# Fitting an antibody around a phenylalanine and an acidic helix

Near the beginning of this target, an addiction module antidote protein, a phenylalanine sits on a short strand. Both chains of the antibody Fv examined here reach it. Beyond it lies a largely helical surface where tyrosines and a methionine mingle with aspartates and glutamates, so a binder has to cover greasy side chains while living beside a good deal of negative charge.

Target sequence: METTRFDIADYLDSEEMIAEYLNTVLEDGDSSDLIVAIGHIAKSIGMTKIAEKTGMSRPSLYKALSDGAKPQFGTIMKVLKAIGGQIKVKPMSA

Starting Fv: VH: QVQLVQSGAEVKKPGASVKVSCKAFGYTFTFYFIHWVRQAPGQGLEWVGWIQPNKGRTRYAQKFQGRVTMTRDTSISTAYMELSRLRSDDTAVYYCARGTLYLPPTFDSWGQGTMVTVSS VL: DIQMTQSPSSVSASVGDRVTIACQASQYVSSELNWYQQRPGKAPQLLIYKASRLKSGVPSRFSGSGSGTDFTLTINSLQPEDFATYYCQQEEYLPLTFGGGTKLEIK

Predicted structure:
């Protein structure tokens, strides 16, 4: 095997896998990790399809989901809905 | 409460094969990678390869290509590593480890290890 | 393959000391570097991931830093349970590769 870069997007191949990935990032990561994770999910589904569903241009979508980006929360909500996700709030344990 | 439980120690002769099992508990088996890492007595860690259980997709380190086969049985949440044409320098503890979905190559839970001894 | 070079290969220290362990990658791995602790006779355990992030439950006396090719694990105020072997591991490229280990011994 030659040296190859690892890309998580290649392994997000079901709605259940996508949900588990996102929940893991929400549990262990910060807001910048969430942006990167949503970007991986959008890449796995197809950036053109997500752009169409959100009403965003492809360049705007790429910029919003780039590492280090700080998109508005409304943009995150649009993208989450486009990937088939929803946000539920539950009380923190203990 | 994630736990990986491996099969017991094996003693084999050169030229034989060994199949080590790794049973997963406390999480959804098909959502995480299983990696195999070995450690010869007194030596460091060496990555053997990984399997993605949902599709059975595998990657092996070049050193093991042609001698290792990684499989799984999703109905019993168990991964397997089979190493063939064993040599004395395959003597090692073989670990399975779970790769986190967030950073899949990060080994956040390890089995207890399986000692494989290859001697004539 | 990406070679991971750890230094020193062993270090002797006393409880309460500060210890620094270095890890160097043979090429750029960004921040995709993990640290593991292995106590004698036990499986390795994850301490730090993404160069500097502590795994849940790991004491704050452990810290990691670095990016690119040069990485450091620091243990402040050593405790008796910290005497173990420490391994770095890069995760940017396949095959995954580990450093040769640093054995931390009680003086």
């Amino acid at each position: 095997m030659e040296t190859t870069r690892f890309d998580i997007a290649d392994y997000l191949d079901s709605e259940e896998m996508i949900a588990e990935y996102l929940n893991t990032v929400l549990e262990d990561g910060d807001s910048s990790d969430l942006i990167v994770a949503i970007g991986h999910i959008a890449k796995s589904i197809g950036m053109t399809k997500i752009a169409e569903k959100t009403g965003m241009s492809r360049p705007s979508l790429y910029k919003a989901l780039s590492d280090g980006a700080k998109p508005q929360f409304g943009t995150i909500m649009k993208v989450l809905k486009a990937i088939g996700g929803q946000i539920k709030v539950k009380p923190m344990s203990a | 409460q994630v736990q990986l439980v491996q099969s017991g120690a094996e003693v084999k002769k050169p030229g034989a094969s060994v199949k080590v099992s790794c049973k997963a508990f406390g999480y959804t088996f098909t959502f995480y990678f299983i990696h195999w890492v070995r450690q010869a007595p007194g030596q460091g860690l060496e990555w053997v390869g990984w399997i993605q259980p949902n599709k059975g997709r595998t990657r092996y380190a070049q050193k093991f290509q042609g001698r290792v086969t990684m499989t799984r049985d999703t109905s019993i949440s168990t991964a397997y590593m089979e190493l063939s044409r064993l040599r004395s320098d395959d003597t090692a503890v073989y670990y399975c480890a779970r790769g986190t979905l967030y950073l899949p190559p990060t080994f956040d839970s390890w089995g207890q290890g399986t000692m494989v001894t290859v001697s004539s | 393959d990406i070679q991971m070079t750890q230094s020193p290969s062993s270090v002797s220290a006393s409880v309460g000391d500060r210890v620094t362990i270095a890890c160097q990658a043979s090429q750029y791995v960004s921040s995709e570097l993990n640290w593991y602790q292995q106590r004698p006779g036990k499986a390795p355990q994850l301490l730090i991931y993404k160069a500097s992030r502590l795994k849940s439950g790991v004491p704050s006396r452990f810290s990691g830093s670095g990016s690119g090719t040069d990485f450091t694990l620091t243990i402040n105020s050593l405790q008796p349970e910290d005497f173990a072997t420490y391994y770095c591991q890069q995760e940017e490229y396949l095959p995954l590769t580990f450093g040769g280990g640093t054995k931390l011994e009680i003086k």

All structures here are predictions, and designs are ranked by a computational score, not by experiment. Positions count from 1 along each chain shown, not by Kabat or IMGT. Residues labeled heavy or light belong to the binder.

At the start, CDR-L3 runs alongside the strand carrying that phenylalanine, target Phe6. CDR-H2 covers target Tyr11 and Asp13, while CDR-H1 and CDR-H3 lie against the helix bearing target Met17 and Glu20. Each variant is built on the best design so far and compared with it. In the close-ups, the old side chain is gray, the new one orange and the target's residues blue.

## Heavy Arg57 to lysine

Replacing heavy Arg57 with lysine left the ranking about the same. This CDR-H2 arginine hydrogen-bonded to the backbone of target Asp10 and rested on target Tyr11. Lysine keeps the charge but lacks the flat guanidinium group, and it only grazes that area. The arginine's contacts therefore seem dispensable in this setting.

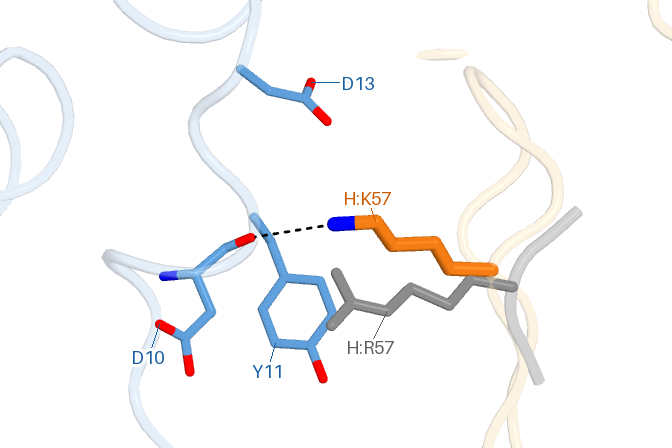
Heavy Arg57 to lysine, with target Asp10, Tyr11 and Asp13. Throughout, dashed lines are the polar contacts of just the one model drawn; the description keeps to bonds found in a majority of the models.

## Heavy Phe31 to glutamate

Glutamate in place of heavy Phe31 ranked worse. The CDR-H1 ring had lain across target Glu16, Met17 and Glu20, and the variant had no confident pose. A likely reason is that the edit removes a broad packing surface and puts a negative charge beside the helix's own glutamates.

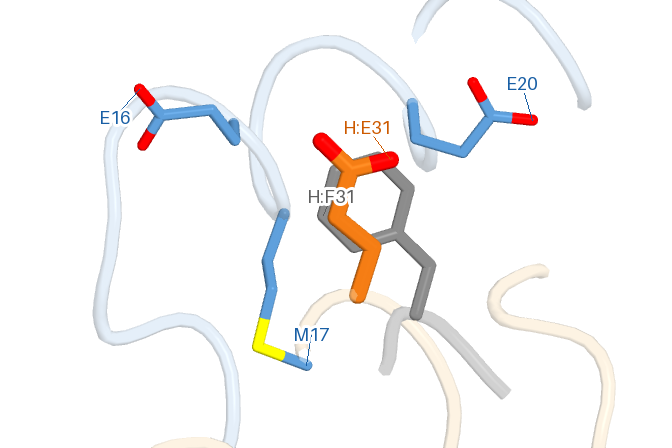
Heavy Phe31 to glutamate, with target Glu16, Met17 and Glu20.

## Heavy Arg59 and light Glu92 to tyrosine, light Tyr93 to leucine

Tyrosines at heavy 59 and light 92, with leucine at light 93, ranked about the same. In CDR-H2, position 59 stopped packing on target Met1. In CDR-L3, Glu92 had made a salt bridge with target Arg5 and a backbone hydrogen bond with target Phe6, while Tyr93 covered target Thr3 through Arg5. Their replacements hardly touch the target, and light Asp1 lost its hydrogen bond to target Thr3. The contacts do not explain why these losses cost so little.

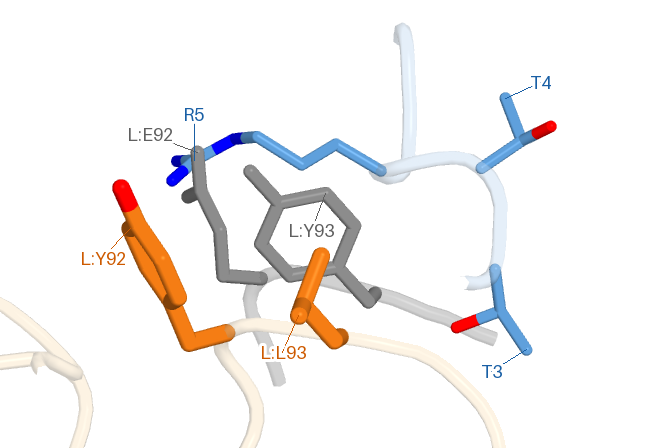
Light Tyr93 to leucine and Glu92 to tyrosine, with target Thr3, Thr4 and Arg5.

## Heavy Phe33 to isoleucine, light Tyr93 to arginine

Pairing isoleucine at heavy 33 with arginine at light 93 ranked far worse, with no confident pose. Heavy Phe33, in CDR-H1, had packed against target Phe6 and Tyr11, and light Tyr93 against the stretch ending at target Arg5. Isoleucine may fit those aromatic neighbors poorly, or the new arginine may repel the target's. The pair cannot tell us which edit mattered.

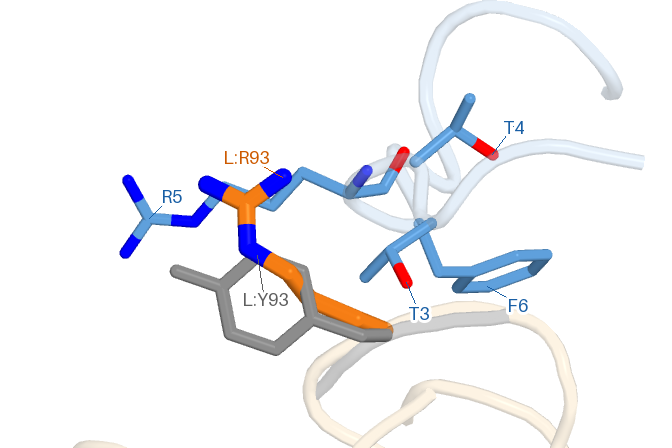
Light Tyr93 to arginine, with the variant laid onto the earlier design's pose and target Thr3, Thr4, Arg5 and Phe6 drawn.

## Light Glu91 to phenylalanine

Changing light Glu91 to phenylalanine made little difference to the rank. The CDR-L3 glutamate only brushed target Phe6, and the new ring found no steady contact. A hydrophobic side chain presumably helps little unless it actually reaches the surface.

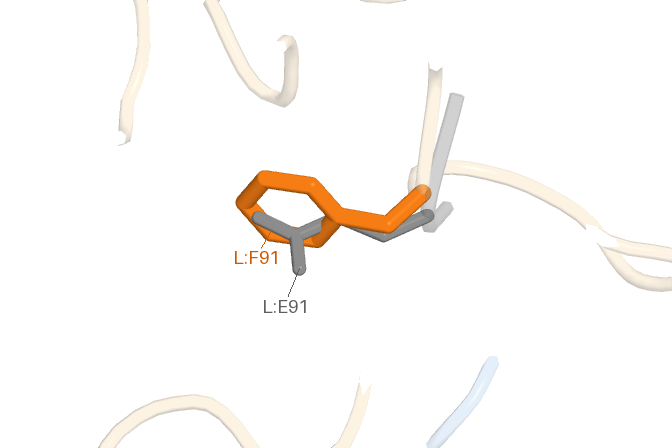
Light Glu91 to phenylalanine, with no target residue close enough to draw.

## Heavy Asn54 to tyrosine and Pro104 to leucine, light Leu94 to aspartate

Tyrosine at heavy 54, leucine at heavy 104 and aspartate at light 94 together ranked about the same. In CDR-H2, the tyrosine exchanged asparagine's hydrogen bond to target Asp13 for packing on target Asp13, Ser14 and Met17. In CDR-H3, leucine covered target Phe6 and Ile8 as proline had. Light 94 stopped packing on target Met1 but kept its main-chain hydrogen bond with target Thr4, which needs no particular side chain.

Elsewhere, heavy Tyr102 gained hydrogen bonds to the backbone of target Asp28 and Gly29, while heavy Gln52, light Asp1 and light Glu92 lost contacts. The gains and losses may have canceled.

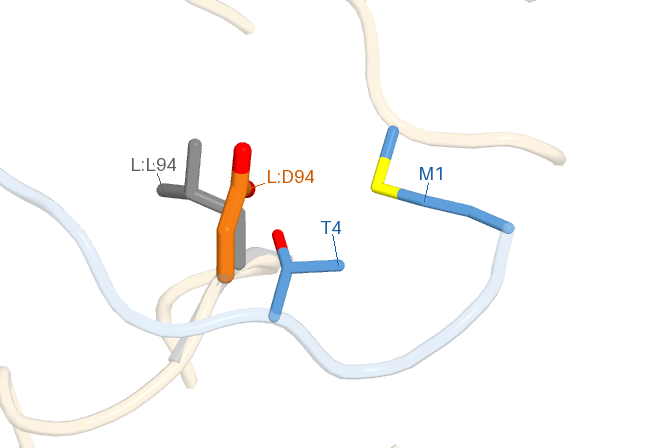
Light Leu94 to aspartate, with target Met1 and Thr4.

## Heavy Leu101 to tyrosine, light Glu92 to methionine

Tyrosine at heavy 101 with methionine at light 92 ranked about level with the running best. Leu101, in CDR-H3, sat on target Met17, Glu20 and Tyr21, and tyrosine retained the packing on Met17 and Tyr21. The light-chain methionine gave up the salt bridge to target Arg5 but still lay against it and kept the backbone bond to target Phe6. Heavy Tyr32 added a hydrogen bond to target Thr24. Largely preserved packing may explain the steady rank.

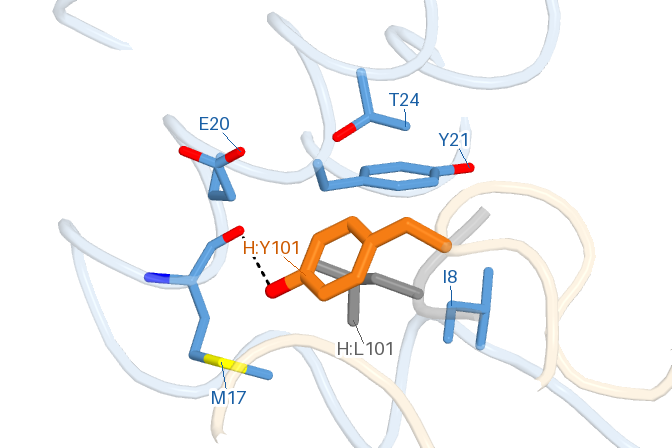
Heavy Leu101 to tyrosine, with target Ile8, Met17, Glu20, Tyr21 and Thr24.

## Heavy Leu101 to aspartate, light Tyr49 to phenylalanine and Leu94 to isoleucine

Aspartate at heavy 101, phenylalanine at light 49 and isoleucine at light 94 ranked worse and gave no confident pose. Light Tyr49, in the framework, had barely reached target Asp28, while light Leu94 contacted target Met1 and Thr4. The aspartate is a natural suspect, since it brings a short, charged group to a greasy patch beside target Glu20, but it was never tested alone.

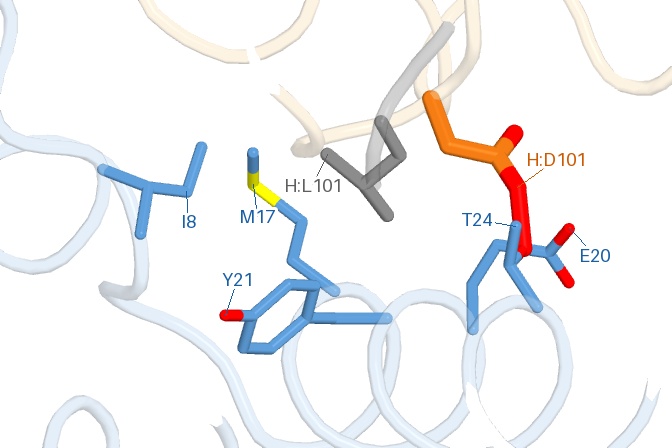
Heavy Leu101 to aspartate, with target Ile8, Met17, Glu20, Tyr21 and Thr24.

## Heavy Lys55 to arginine

Swapping heavy Lys55 for arginine ranked about the same. Both side chains form a salt bridge from CDR-H2 to target Asp13, and arginine also packs against it. Either positive group appears to suit this acidic loop residue.

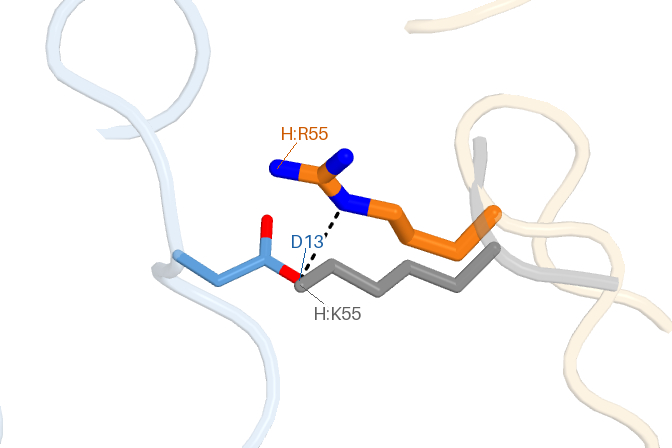
Heavy Lys55 to arginine, with target Asp13.

## Heavy Phe31 to arginine and Asn54 to valine, light Tyr93 to threonine

Arginine at heavy 31, valine at heavy 54 and threonine at light 93 ranked worse, without a confident pose. The set removes the ring on the target's helix and the ring along its strand, and valine cannot reproduce asparagine's hydrogen bond to target Asp13. Any of these losses, or their sum, could be responsible.

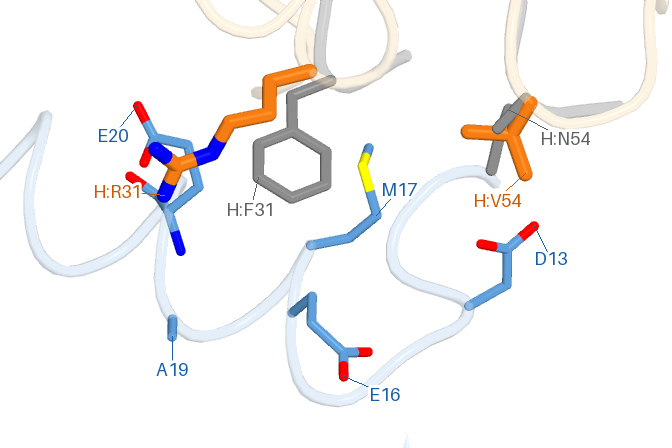
Heavy Phe31 to arginine and Asn54 to valine, with the variant laid onto the earlier design's pose and target Asp13, Glu16, Met17, Ala19 and Glu20 drawn.

## Heavy Tyr102 to valine

Shrinking heavy Tyr102 to valine left the rank about unchanged. The CDR-H3 tyrosine packed on target Thr24, Val25 and Asp33 and hydrogen-bonded to that aspartate. Valine settled against target Tyr21 and Thr24, which suggests that nearby nonpolar packing can stand in for the longer reach.

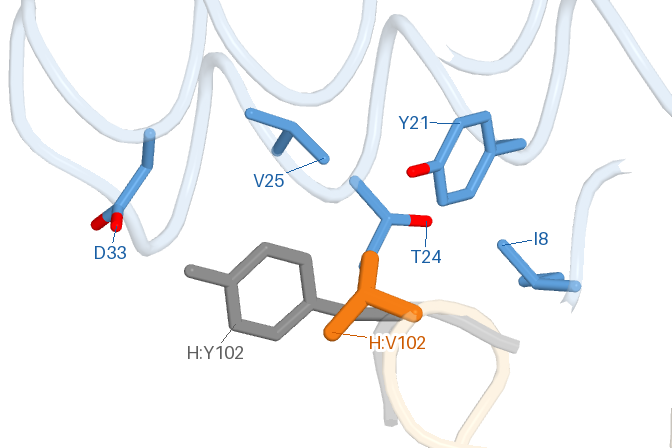
Heavy Tyr102 to valine, with target Ile8, Tyr21, Thr24, Val25 and Asp33.

## Light Pro95 to serine

Serine in place of light Pro95 ranked better and became the running best. The CDR-L3 proline had packed on target Met1, whereas serine has no steady target contact. Neighboring light Leu94 gained packing on target Thr4, but heavy Pro104 left target Ile8, heavy Pro105 left target Phe6, and light Asp1 lost its bond to target Thr3.

Those contacts do not explain the rise. Proline restricts the backbone, so one possibility is that serine lets the loop lie more comfortably along the target.

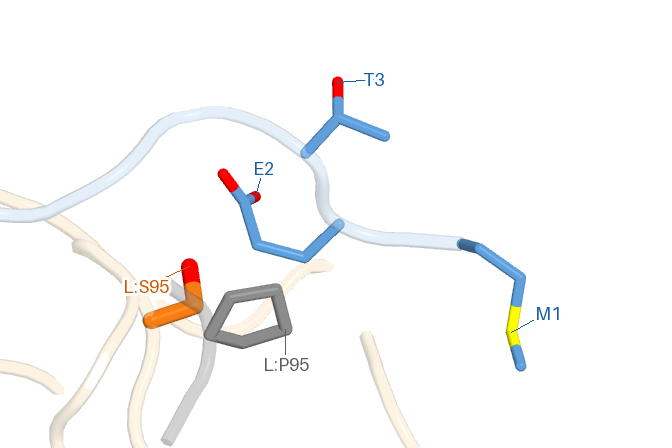
Light Pro95 to serine, with target Met1, Glu2 and Thr3.

## Heavy Thr100 to serine

Trimming heavy Thr100 to serine ranked about the same. Neither residue held a steady target contact from this CDR-H3 position, so removing a methyl group probably changed little at the interface.

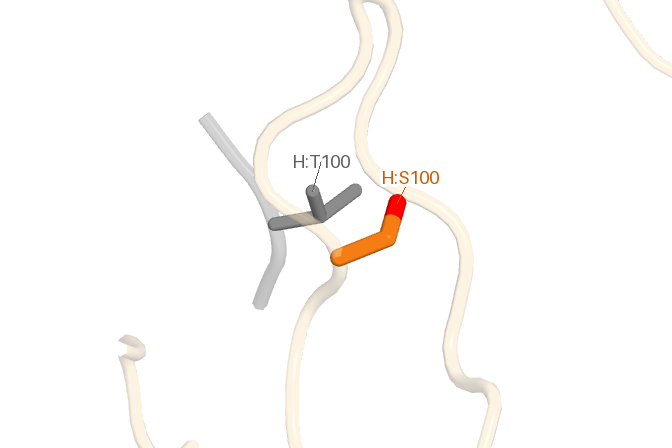
Heavy Thr100 to serine, with no target residue close enough to draw.

## Heavy Asn54 to arginine, light Ser95 to histidine

Arginine at heavy 54 with histidine at light 95 ranked far worse, and no confident pose emerged. The asparagine had hydrogen-bonded to target Asp13, while the serine had no steady partner on the target. Arginine looks attractive opposite an aspartate, but it might crowd a loop already carrying heavy Lys55 and Arg57. Histidine could equally have disturbed CDR-L3.

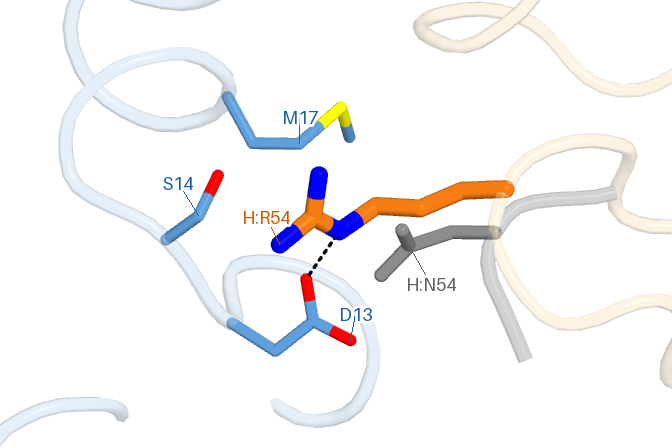
Heavy Asn54 to arginine, with target Asp13, Ser14 and Met17.

## Heavy Gln52 to leucine and Pro105 to glycine

Leucine at heavy 52 with glycine at heavy 105 ranked better and took the lead. In the previous best, Gln52 of CDR-H2 packed on target Tyr11 and hydrogen-bonded to its backbone and to target Asp13. Leucine keeps only the packing. Position 105, in CDR-H3, had no steady contact before or after.

Around them, heavy Lys55 regained its salt bridge to target Asp13, heavy Arg57 recovered its bond to the backbone of target Asp10, and heavy Phe33 traded target Tyr11 for Ile8. A nonpolar neighbor for the target tyrosine, or a more flexible CDR-H3, may have let the loops resettle, but neither edit can take the credit alone.

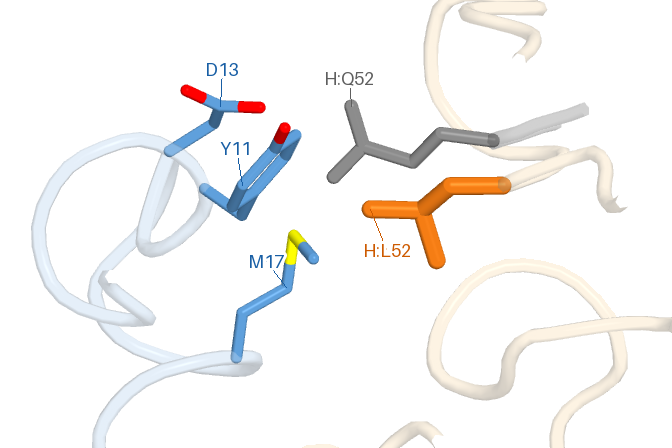
Heavy Gln52 to leucine, with target Tyr11, Asp13 and Met17.

## Heavy Asn54 to histidine and Thr100 to serine, light Tyr93 to methionine

Histidine at heavy 54, serine at heavy 100 and methionine at light 93 ranked better, giving a new running best. Histidine hydrogen-bonds to target Asp13 and packs on target Met17, as asparagine did by this stage. Serine barely reaches target Thr24, where threonine had come to rest. Light 93 changed partners, from target Thr3 and Arg5 to target Phe6.

Heavy Leu101 also traded target Ile8 for Glu20, while heavy Tyr32 left target Glu20 and heavy Tyr102 left target Tyr21. A flexible methionine against an aromatic ring is a plausible benefit, and the serine alone had been neutral on an earlier design, but the cause is not isolated.

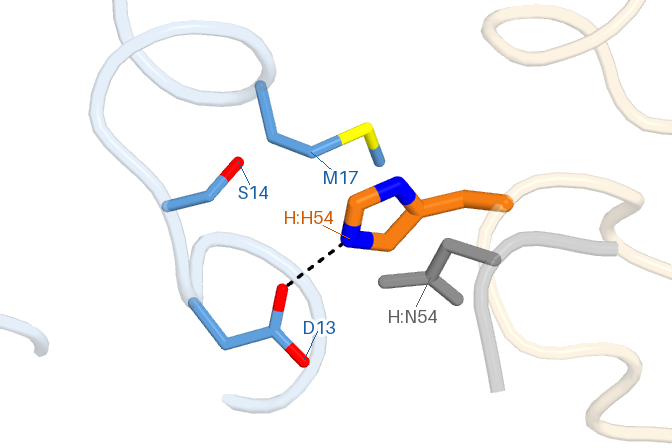
Heavy Asn54 to histidine, with target Asp13, Ser14 and Met17.

## Heavy His54 to tyrosine

Changing heavy His54 to tyrosine ranked about the same. The larger ring stayed on target Met17 and moved its hydrogen bond from target Asp13 to Ser14. Light Glu92 gained packing on target Arg5, while heavy Phe33, Leu52 and Lys55 lost theirs on target Phe6, Tyr11 and Asp13, respectively. The position seems able to use either polar partner.

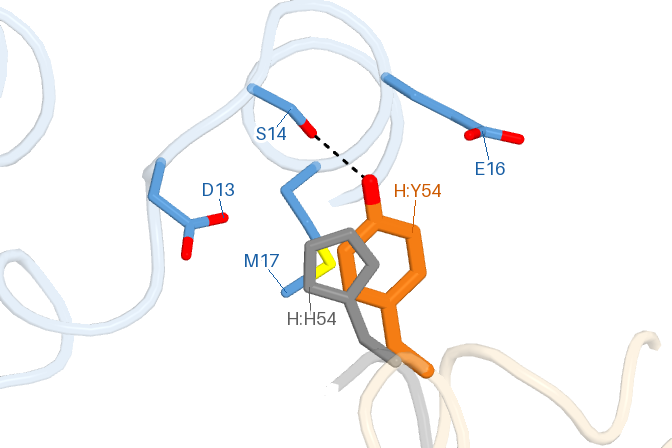
Heavy His54 to tyrosine, with target Asp13, Ser14, Glu16 and Met17.

## Heavy Phe31 to arginine and His54 to aspartate

Arginine at heavy 31 with aspartate at heavy 54 ranked about the same. Arginine preserved the packing on target Glu16, Met17 and Glu20 and added a salt bridge to Glu20. Aspartate still touched target Met17 but replaced a hydrogen bond to target Asp13 with a nearby like charge.

Heavy Tyr32, Leu52 and Tyr102 picked up packing, whereas heavy Lys55 lost its packing on target Asp13 and heavy Arg57 its bond to target Asp10. A favorable charge pairing may have offset an unfavorable one.

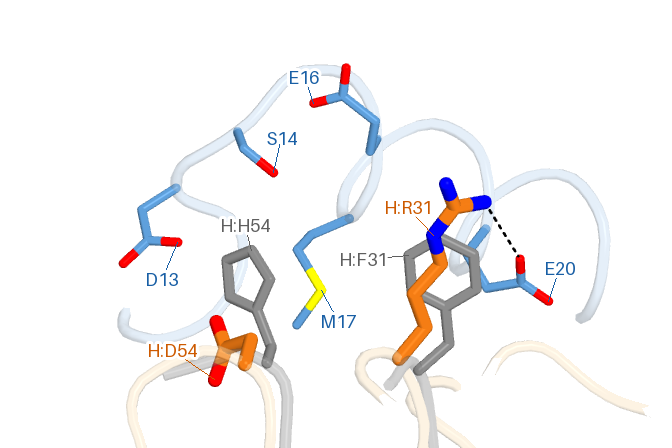
Heavy Phe31 to arginine and His54 to aspartate, with target Asp13, Ser14, Glu16, Met17 and Glu20.

## The overall best design

The top design carries heavy Leu52, His54, Ser100 and Gly105 with light Met93 and Ser95. It ranked far better than the start, and its predicted interface is moderately confident.

Final Fv: VH: QVQLVQSGAEVKKPGASVKVSCKAFGYTFTFYFIHWVRQAPGQGLEWVGWILPHKGRTRYAQKFQGRVTMTRDTSISTAYMELSRLRSDDTAVYYCARGSLYLPGTFDSWGQGTMVTVSS VL: DIQMTQSPSSVSASVGDRVTIACQASQYVSSELNWYQQRPGKAPQLLIYKASRLKSGVPSRFSGSGSGTDFTLTINSLQPEDFATYYCQQEEMLSLTFGGGTKLEIK

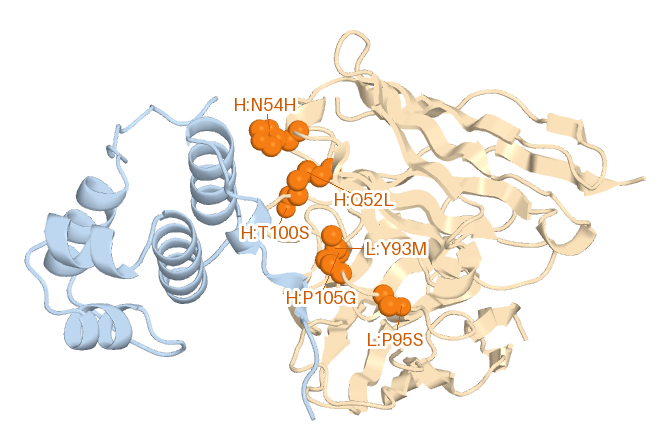
The whole final complex, with the target pale blue, the binder pale orange and side chains that differ from the start as orange spheres.

## What this target wants from a binder

The predictions favor a nonpolar enclosure for target Phe6, supplied here by heavy Phe33, Trp50 and Pro104 and light Met93 and Leu94, with light Glu92 hydrogen-bonding to its backbone. Heavy Trp50, Leu52 and Arg57 extend the packing to target Tyr11.

Along the target's helix, they favor substantial side chains at heavy 31 and 101. Phenylalanine and leucine serve in the top design, and arginine at 31 and tyrosine at 101 each appeared in a variant that held its rank. Acids are best avoided at both: glutamate at 31 ranked worse alone, and aspartate at 101 did so in combination. Farther along, heavy Tyr102 and light Arg53 meet target Asp33, although valine was tolerated at heavy 102.

Opposite target Asp13, either lysine or arginine suits heavy 55. Heavy 54 accommodates asparagine, histidine or tyrosine, each able to hydrogen-bond while resting on target Met17. Valine and arginine there appeared only in lower-ranked combinations, as did isoleucine at heavy 33, arginine or threonine at light 93 and histidine at light 95, so these warrant caution.

Finally, the predictions favor serine over proline at light 95, and glycine at heavy 105 when paired with heavy Leu52. Neither small residue steadily touches the target, which suggests that the shape of the loops around target Phe6 matters alongside the side chains that meet it.